# Editing a nanobody against elongation factor Tu

The target was elongation factor Tu from Luteimonas, possibly a single domain of it: MRADIRACVHLRAQSEGGRRSAVFNHYRPNVRFLGTDGEAVATALCALRFDAEGPVEPGSTVAAHLKCEAPVALEDGSAFVLVEGGRDVGGGVVVLPPA

The starting binder was a nanobody, numbered here sequentially along its chain: QVQLQESGGGLVQAGGSLRLSCAASGRTTDFDIYAWFRQTPGKEREFVAAIDDDEVFTLYADSVKGRLTISRGNAKNTVSLQMNVLKPDDTAVYYCAAIDFRPYGFRYYWGQGTQVTVSS

Every structure and effect described below was computed from a prediction of the complex, and none was measured.

Mutant 1. P103D/Y108N appeared inconsequential for predicted binding, relative to the starting design. Both edits lay in the binder's CDR3 loop. Pro103 had rested against the target's Glu16, whereas Asp103 found no lasting partner. Tyr108 had covered the target's Gly77 and Ala79 and hydrogen-bonded to the Gly77 backbone. The smaller Asn108 kept that bond and the Ala79 contact, suggesting that the aromatic ring was dispensable. The starting design remained the parent, the best design so far and the basis for the next mutant.

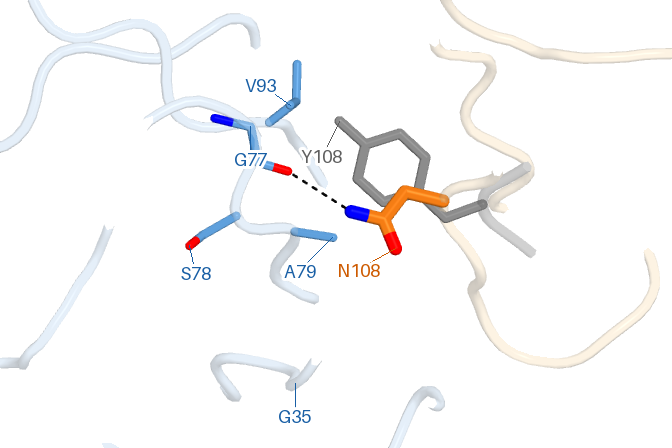
Y108N beside the target's Gly77, Ser78 and Ala79, with the old side chain in gray, the new one in orange and target residues in blue. Here and below, any dashes link polar atoms that lie close in one sampled model; the text follows the consensus of the predictions, so the two can differ.

Mutant 2. Under F57G/G105K, the predicted affinity moved sharply downward, and the binder could not be placed reliably on the target. Phe57, in CDR2, had lain across the target's strand residues Cys8, Thr61, Val62 and Ala63, while Gly105, in CDR3, had made no persistent contact. Glycine has no side chain to cover such a patch, so losing the ring was a plausible cause. However, putting a long, charged lysine in place of a flexible glycine could also have disturbed CDR3. Neither edit was kept.

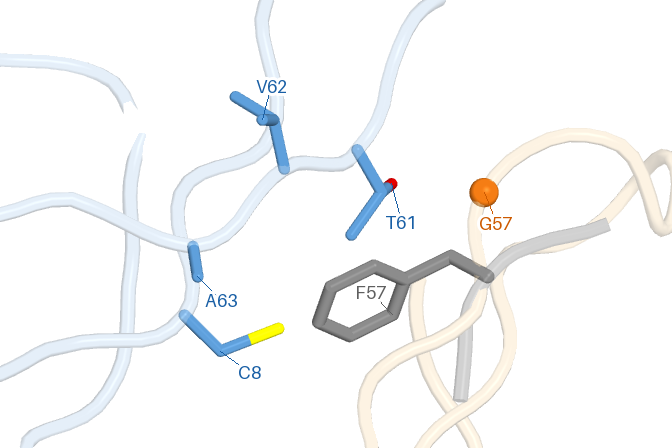
F57G with the target's Cys8, Thr61, Val62 and Ala63.

Mutant 3. After I33L/Y108A, the binder was predicted to bind about as before. In CDR1, Ile33 had touched the target's Thr61, whereas Leu33 only grazed Cys8 and Val93. Ala108 gave up the tyrosine's contacts with Gly77 and Ala79, including the hydrogen bond. The binder's Asp32 also left the target's His10 and the like-charged Glu16. Either these contacts mattered little, or relief of charge repulsion offset their loss. The parent was unchanged.

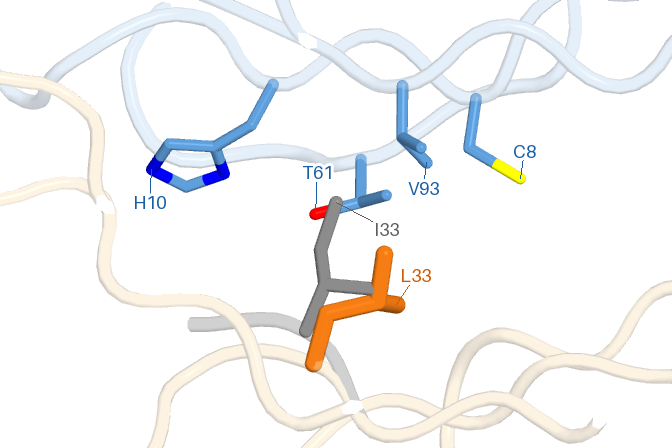
I33L near the target's Cys8, His10, Thr61 and Val93.

Mutant 4. A50L/L59F appeared beneficial to predicted binding. Both edits enlarged hydrophobic side chains in CDR2. Ala50 had scarcely reached the target's Cys8, and Leu50 now sat against it. Phe59 kept the leucine's contacts with Cys8 and Ala63 and extended to Arg6 and Val95, although the binder's Ile33 lost touch with Thr61. Fuller burial of this largely nonpolar strand surface probably explained the gain, but the credit could not be divided between the edits. This mutant became the parent.

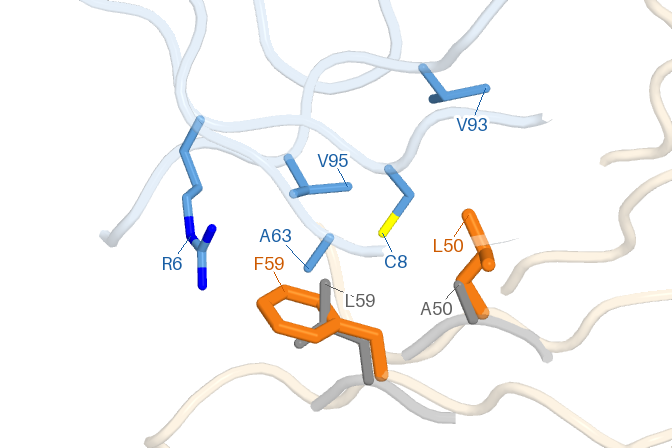
A50L/L59F against the target's Arg6, Cys8, Ala63 and Val95.

Mutant 5. Under F101L/P103R, the modelled affinity fell steeply. In CDR3, Phe101 had contacted the target's His10, Gly91 and Gly92, with a backbone hydrogen bond to Arg12. Leu101 retained only His10 and Gly91. Pro103 had brushed Arg12, Glu16 and Asp88, and Arg103 now made a backbone hydrogen bond to Arg12. Elsewhere, the salt bridge from the binder's Arg45 to the target's Glu75 disappeared, as did the contact of Phe59 with Cys8. Exchanging a rigid proline for a positive residue beside the target's arginine may have been costly, but the edits could not be judged separately. Both were dropped.

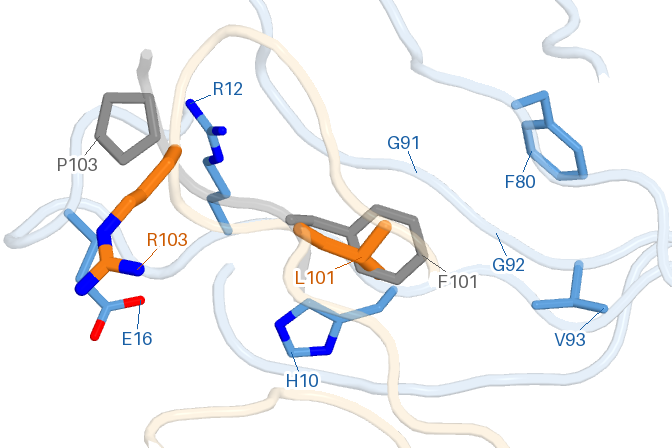
F101L/P103R near the target's His10, Arg12, Glu16, Gly91 and Gly92.

Mutant 6. After F106A, the binder likely bound tighter, according to the prediction. Phe106, in CDR3, had pressed against the target's Leu34 and Ala79, whereas Ala106 only skimmed Leu34 and Val81. The binder's Ile99 also eased away from Val93, but its Gly105 gained a backbone hydrogen bond to the target's Asp88. Removing the ring may have let the loop settle into a better position, a reminder that a hydrophobic contact is not always worth the room it takes. This single edit was carried into the new parent.

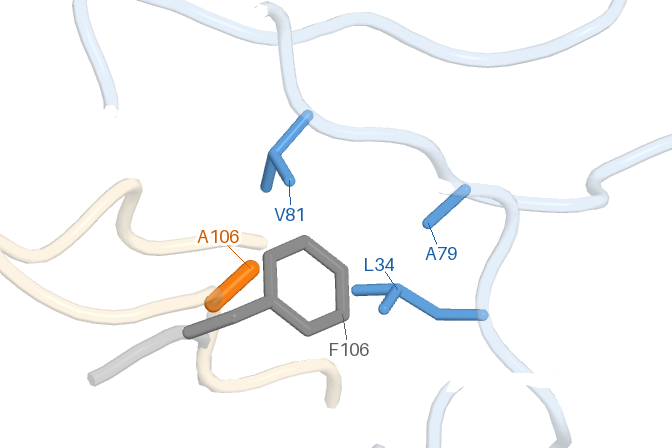
F106A beside the target's Leu34, Ala79 and Val81.

Mutant 7. D32Y/I99V appeared strongly detrimental to predicted binding. Asp32, in CDR1, had touched the target's His10 while lying close to Glu16. Tyr32 removed that pairing of negative charges but held no stable contact of its own. In CDR3, Val99 was marginally in touch with Ala79 and Val93, as Ile99 had been. The binder's framework residue Phe47 stayed against the target's Asp76 but lost its backbone hydrogen bond there, and Pro103 left Arg12. These modest changes did not readily explain so large a drop. The parent stood.

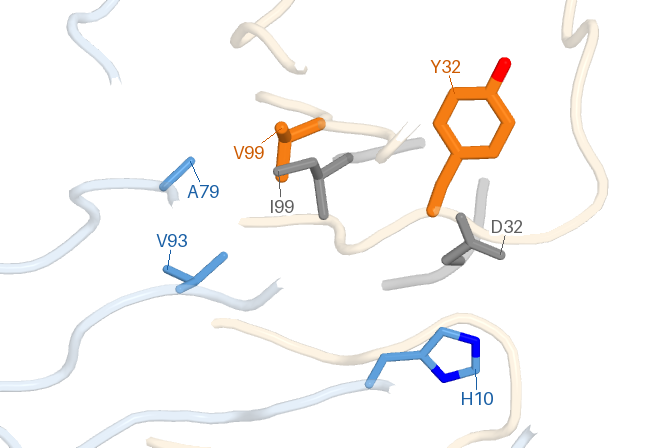
D32Y/I99V with the target's His10, Ala79 and Val93.

Mutant 8. Under Y108T, the predicted affinity hardly moved. Thr108 preserved the hydrogen bond to the target's Gly77 backbone, without the tyrosine's packing against Gly77 and Ala79. The binder's Ile99 and Trp110 gained contacts with Val93 and Gly77, respectively, while Asp32 withdrew from His10 and Glu16, and Pro103 from Arg12. Made alone, this edit supported what asparagine and alanine had suggested: position 108 did not need a large ring. It was not adopted.

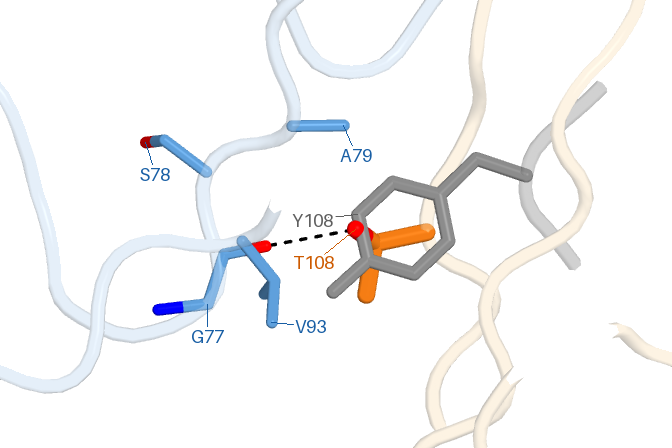
Y108T beside the target's Gly77, Ser78 and Ala79.

Mutant 9. After D32Y/F101L, the binder was expected to bind far more loosely, and the prediction gave no trustworthy arrangement of the complex. In the parent, Asp32 and Phe101 both touched the target's His10, and Phe101 also covered Gly91 and Gly92. Changing both neighbors of the histidine at once may have unsettled this region, although there were no dependable new contacts to check that against. Each edit had already appeared in a poor mutant, so neither could be singled out. The parent was retained.

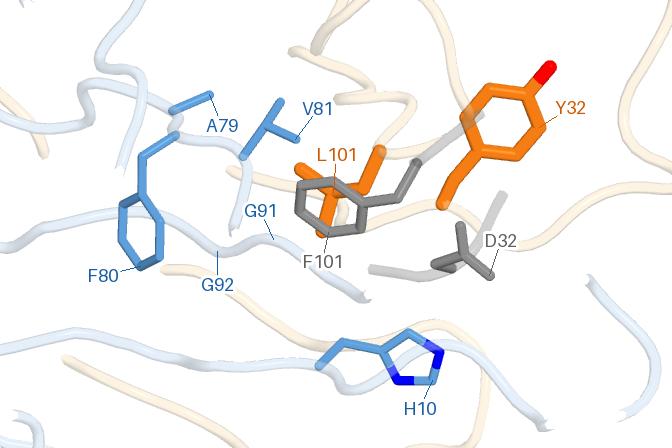
D32Y/F101L around the target's His10, Gly91 and Gly92.

Mutant 10. F101L/Y108T appeared favorable for predicted binding. Leu101 held the target's His10 and Gly91 but released Gly92, and Thr108 kept the hydrogen bond to Gly77 while shedding the ring's other contacts. The binder's Ile33 and Ile99 both closed onto Val93, and its Tyr104 gained a backbone hydrogen bond to Arg32. Asp32 of the binder left His10 and Glu16, and Pro103 left Arg12. Since Y108T alone had been neutral on this parent, F101L made the difference, at least alongside Thr108. Smaller side chains perhaps allowed the loop to seat more closely. Leucine at 101 was therefore not harmful in itself, despite mutants 5 and 9, and both edits entered the parent.

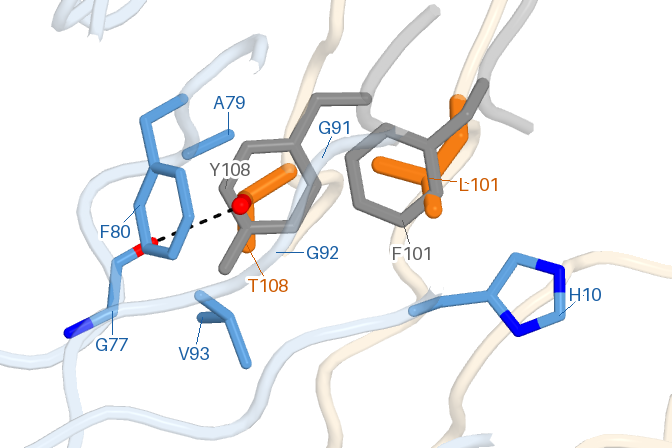
F101L/Y108T with the target's His10, Gly77, Ala79, Gly91 and Val93.

Mutant 11. Under L50N/F59L, the computed affinity dropped a long way, and no reliable binding geometry emerged. Leu50 had touched the target's Cys8, and Phe59 had spanned Arg6, Cys8, Ala63 and Val95. Asparagine is close to leucine in size, but its amide is costly to bury without hydrogen-bond partners. That polarity, the smaller side chain at 59, or both could have undermined the hydrophobic CDR2 contact. The edits were discarded.

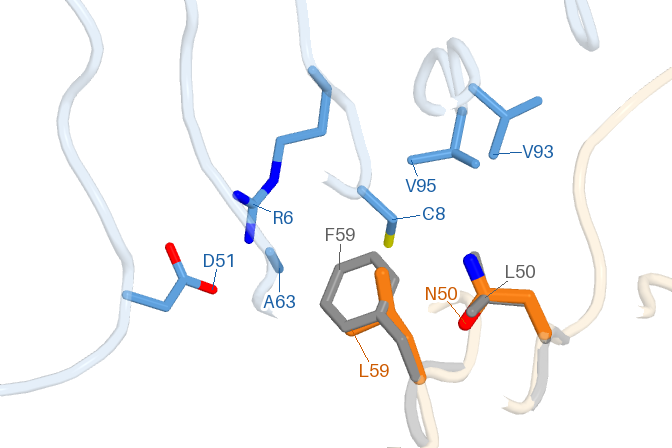
L50N/F59L laid onto the parent's pose, near the target's Arg6, Cys8, Ala63 and Val95.

Mutant 12. After D32Y/Y104G, the binder was predicted to bind more loosely. Asp32 had no regular partner in this parent, whereas Tyr32 met the target's His10 and hydrogen-bonded to Glu16. In CDR3, Tyr104 had lain against Arg87 and Asp88, with backbone hydrogen bonds to the target's Arg32 and Asp88. Gly104 kept none of these, possibly because it made the loop more flexible. New contacts from the binder's Arg45, Pro103 and Arg107 to Glu75, Arg12 and Asp37, respectively, did not rescue the mutant. Either edit could have been responsible, and neither was kept.

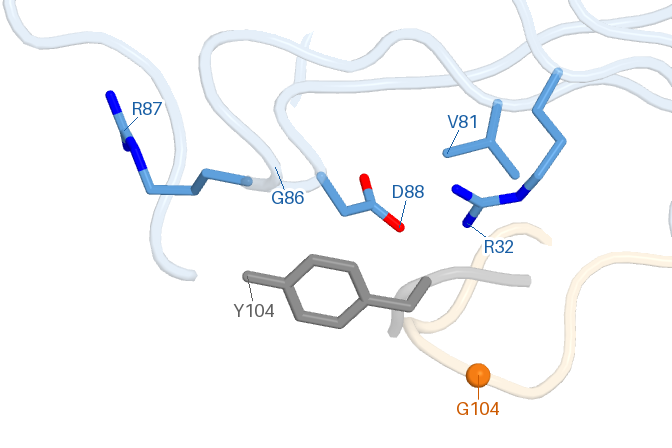
Y104G near the target's Arg32, Arg87 and Asp88.

Mutant 13. D32Y/P103I appeared detrimental to modelled binding. Tyr32 again reached the target's His10 and hydrogen-bonded to Glu16, where Asp32 had been unengaged. Pro103 had lightly touched Arg12 and Asp88, and Ile103 grazed only Arg12. Next door, the binder's Tyr104 lost its backbone hydrogen bonds and its contact with Arg87, suggesting that proline had helped shape the loop. Still, every mutant containing D32Y had fared poorly, even when the tyrosine made attractive-looking contacts. The parent stayed the same.

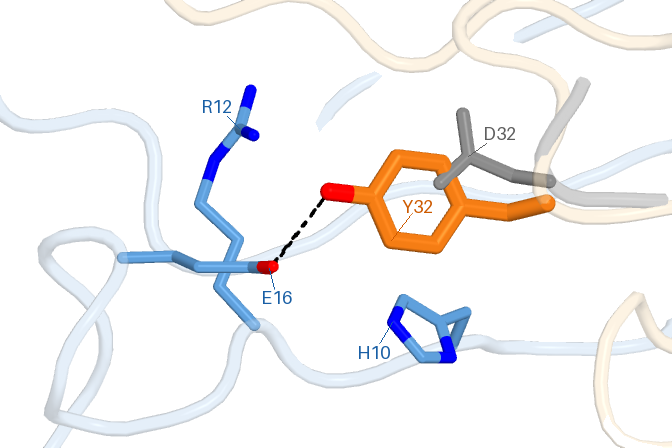
D32Y beside the target's His10, Arg12 and Glu16.

Mutant 14. Under F59L, the predicted affinity stayed about level. Leu59 touched only the target's Ala63, giving up Arg6, Cys8 and Val95, while the binder's Arg107 gained a hydrogen bond to the Thr36 backbone. The ring's wider reach was thus not essential in this parent. This also pointed to Asn50 as the damaging change in mutant 11, at least in combination with Leu59. The parent kept Phe59.

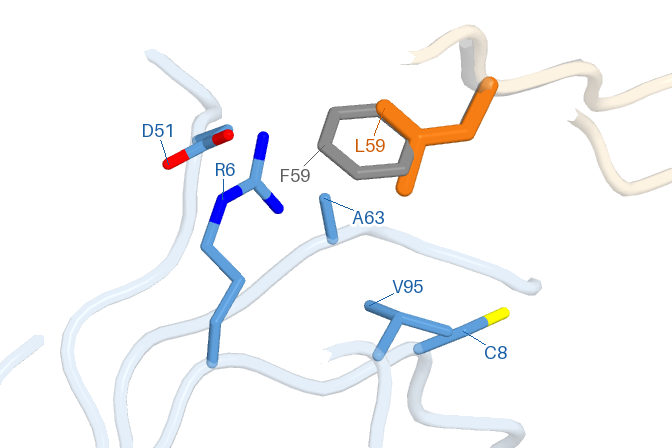
F59L with the target's Arg6, Cys8, Ala63 and Val95.

Mutant 15. After L50A/P103I, the binder likely bound much as before in the model. Ala50 had only a faint contact with the target's Cys8, and Ile103 lost even the proline's light touch on Arg12 and Asp88. The binder's Arg45 regained its salt bridge to Glu75. Tyr104 shed the same contacts as in mutant 13, this time without a net penalty, which cast further suspicion on Tyr32 there. Position 50 seemed to tolerate a small nonpolar residue better than a polar one. Neither edit was carried forward.

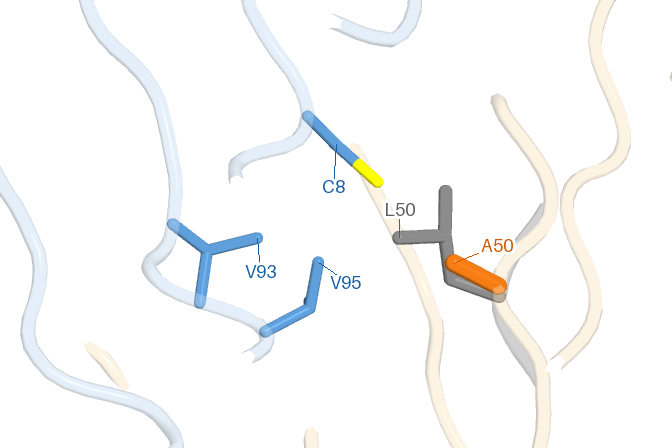
L50A near the target's Cys8, Val93 and Val95.

Mutant 16. L50F/Y104F appeared severely detrimental to predicted binding. Phe50 reached beyond the target's Cys8 to Ala63 and Val95, but the binder's Phe57 lost Cys8 and its Phe59 lost Val95. Phe104 contacted Gly86, Arg87 and Asp88, keeping the backbone hydrogen bond to Asp88 but not the one to Arg32. The binder's Ile33 also gained Cys8, and Arg102 made a backbone hydrogen bond to Arg12. An extra ring may have crowded CDR2 and displaced its neighbors, though a cost from Y104F could not be excluded. The mutant was set aside.

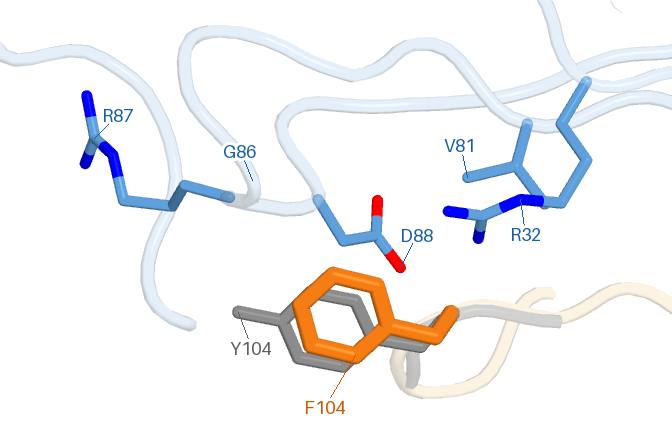
Y104F beside the target's Arg32, Gly86, Arg87 and Asp88.

Mutant 17. Under D52E/R102S, the expected affinity moved downward. In CDR2, the longer Glu52 kept the aspartate's contact with the target's Thr61 and added hydrogen bonds to His10 and Thr61. In CDR3, Ser102 brushed Arg12 and Asp88, as Arg102 had. The binder's Leu101 gained Gly92 and Pro103 gained Arg12 and Asp88, while Ile33 lost Val93 and Tyr104 lost its bond to Arg32. The contacts offered no clear explanation, although removing a positive charge near the target's Asp88 may have contributed. The parent was kept.

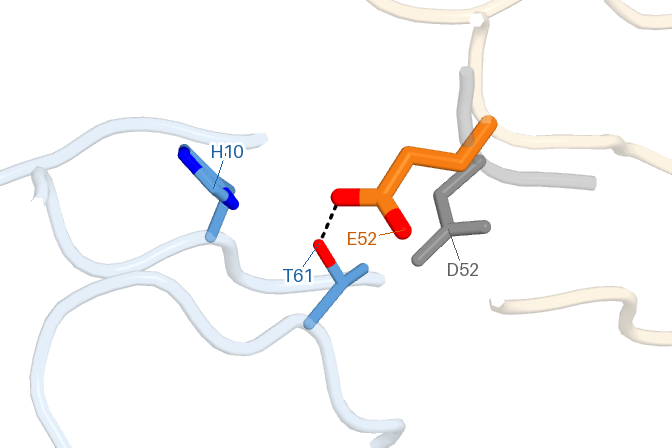
D52E with the target's His10 and Thr61.

Mutant 18. After F57Y/Y104K, the binder was predicted to bind about as tightly as the parent. Tyr57 preserved the ring's contacts with the target's Cys8, Thr61, Val62 and Ala63 and added a hydrogen bond to the Ala63 backbone. Lys104 lost the tyrosine's hold on Arg32, Arg87 and Asp88. Meanwhile, the binder's Leu101 gained Gly92, Pro103 gained Arg12, and Arg107 hydrogen-bonded to the Thr36 backbone. Gains and losses may have cancelled, or both edits may have been harmless. Neither was adopted.

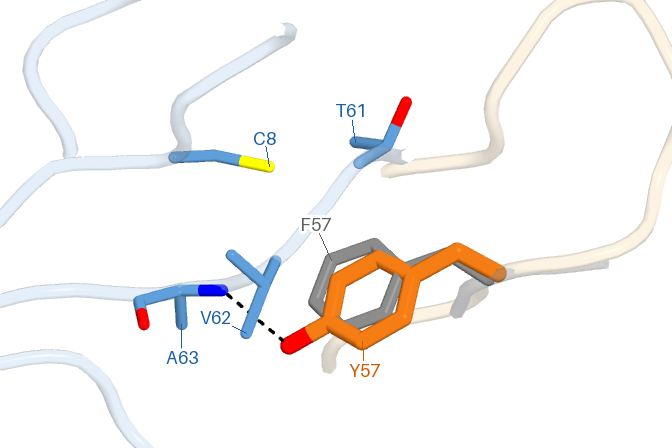
F57Y against the target's Cys8, Thr61, Val62 and Ala63.

The best design overall was mutant 10, carrying A50L/L59F/F101L/F106A/Y108T. It had a confidently modelled interface and was predicted to bind far better than the starting design.

Its sequence was: QVQLQESGGGLVQAGGSLRLSCAASGRTTDFDIYAWFRQTPGKEREFVALIDDDEVFTFYADSVKGRLTISRGNAKNTVSLQMNVLKPDDTAVYYCAAIDLRPYGARTYWGQGTQVTVSS

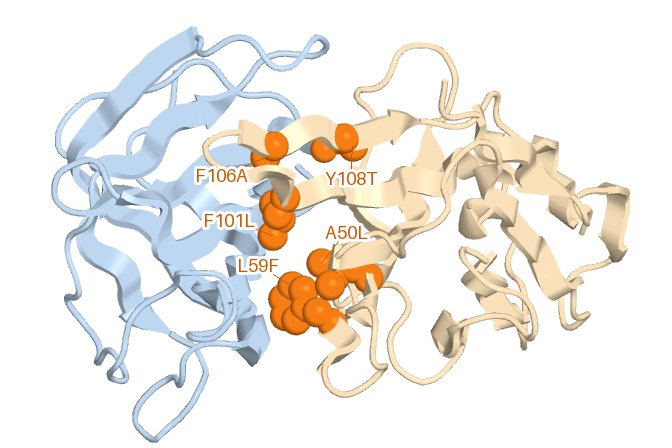
The final complex, with the target in pale blue, the binder in pale orange and the side chains that differ from the start as orange spheres.

Taken together, the predictions favored hydrophobic cover from CDR2 over the target's Cys8, Thr61, Val62, Ala63 and Val95. That meant an aromatic ring at binder position 57, phenylalanine or leucine at 59, and leucine or alanine at 50. Around this patch, the binder's Ile33 and Ile99 met Val93, and its Asp52 met Thr61. The framework residues Phe37, Phe47 and Trp110, never edited, covered the target's Asp76 and Gly77.

In CDR3, the predictions favored less bulk: alanine at 106, and leucine at 101 against the target's His10 and Gly91, paired with threonine at 108 bonding to the Gly77 backbone. Tyr104 engaged Arg32, Arg87 and Asp88, although its contacts could be lost without a net cost.

The changes to avoid were tyrosine at binder position 32, asparagine or phenylalanine at 50, glycine at 57 or 104, and arginine at 103, along with the D52E/R102S pair. All were tried only in combination, so these cautions remained inferences. Extra contacts and hydrogen bonds alone were a poor guide to predicted affinity, which seemed to depend more on side chains fitting without crowding their neighbors.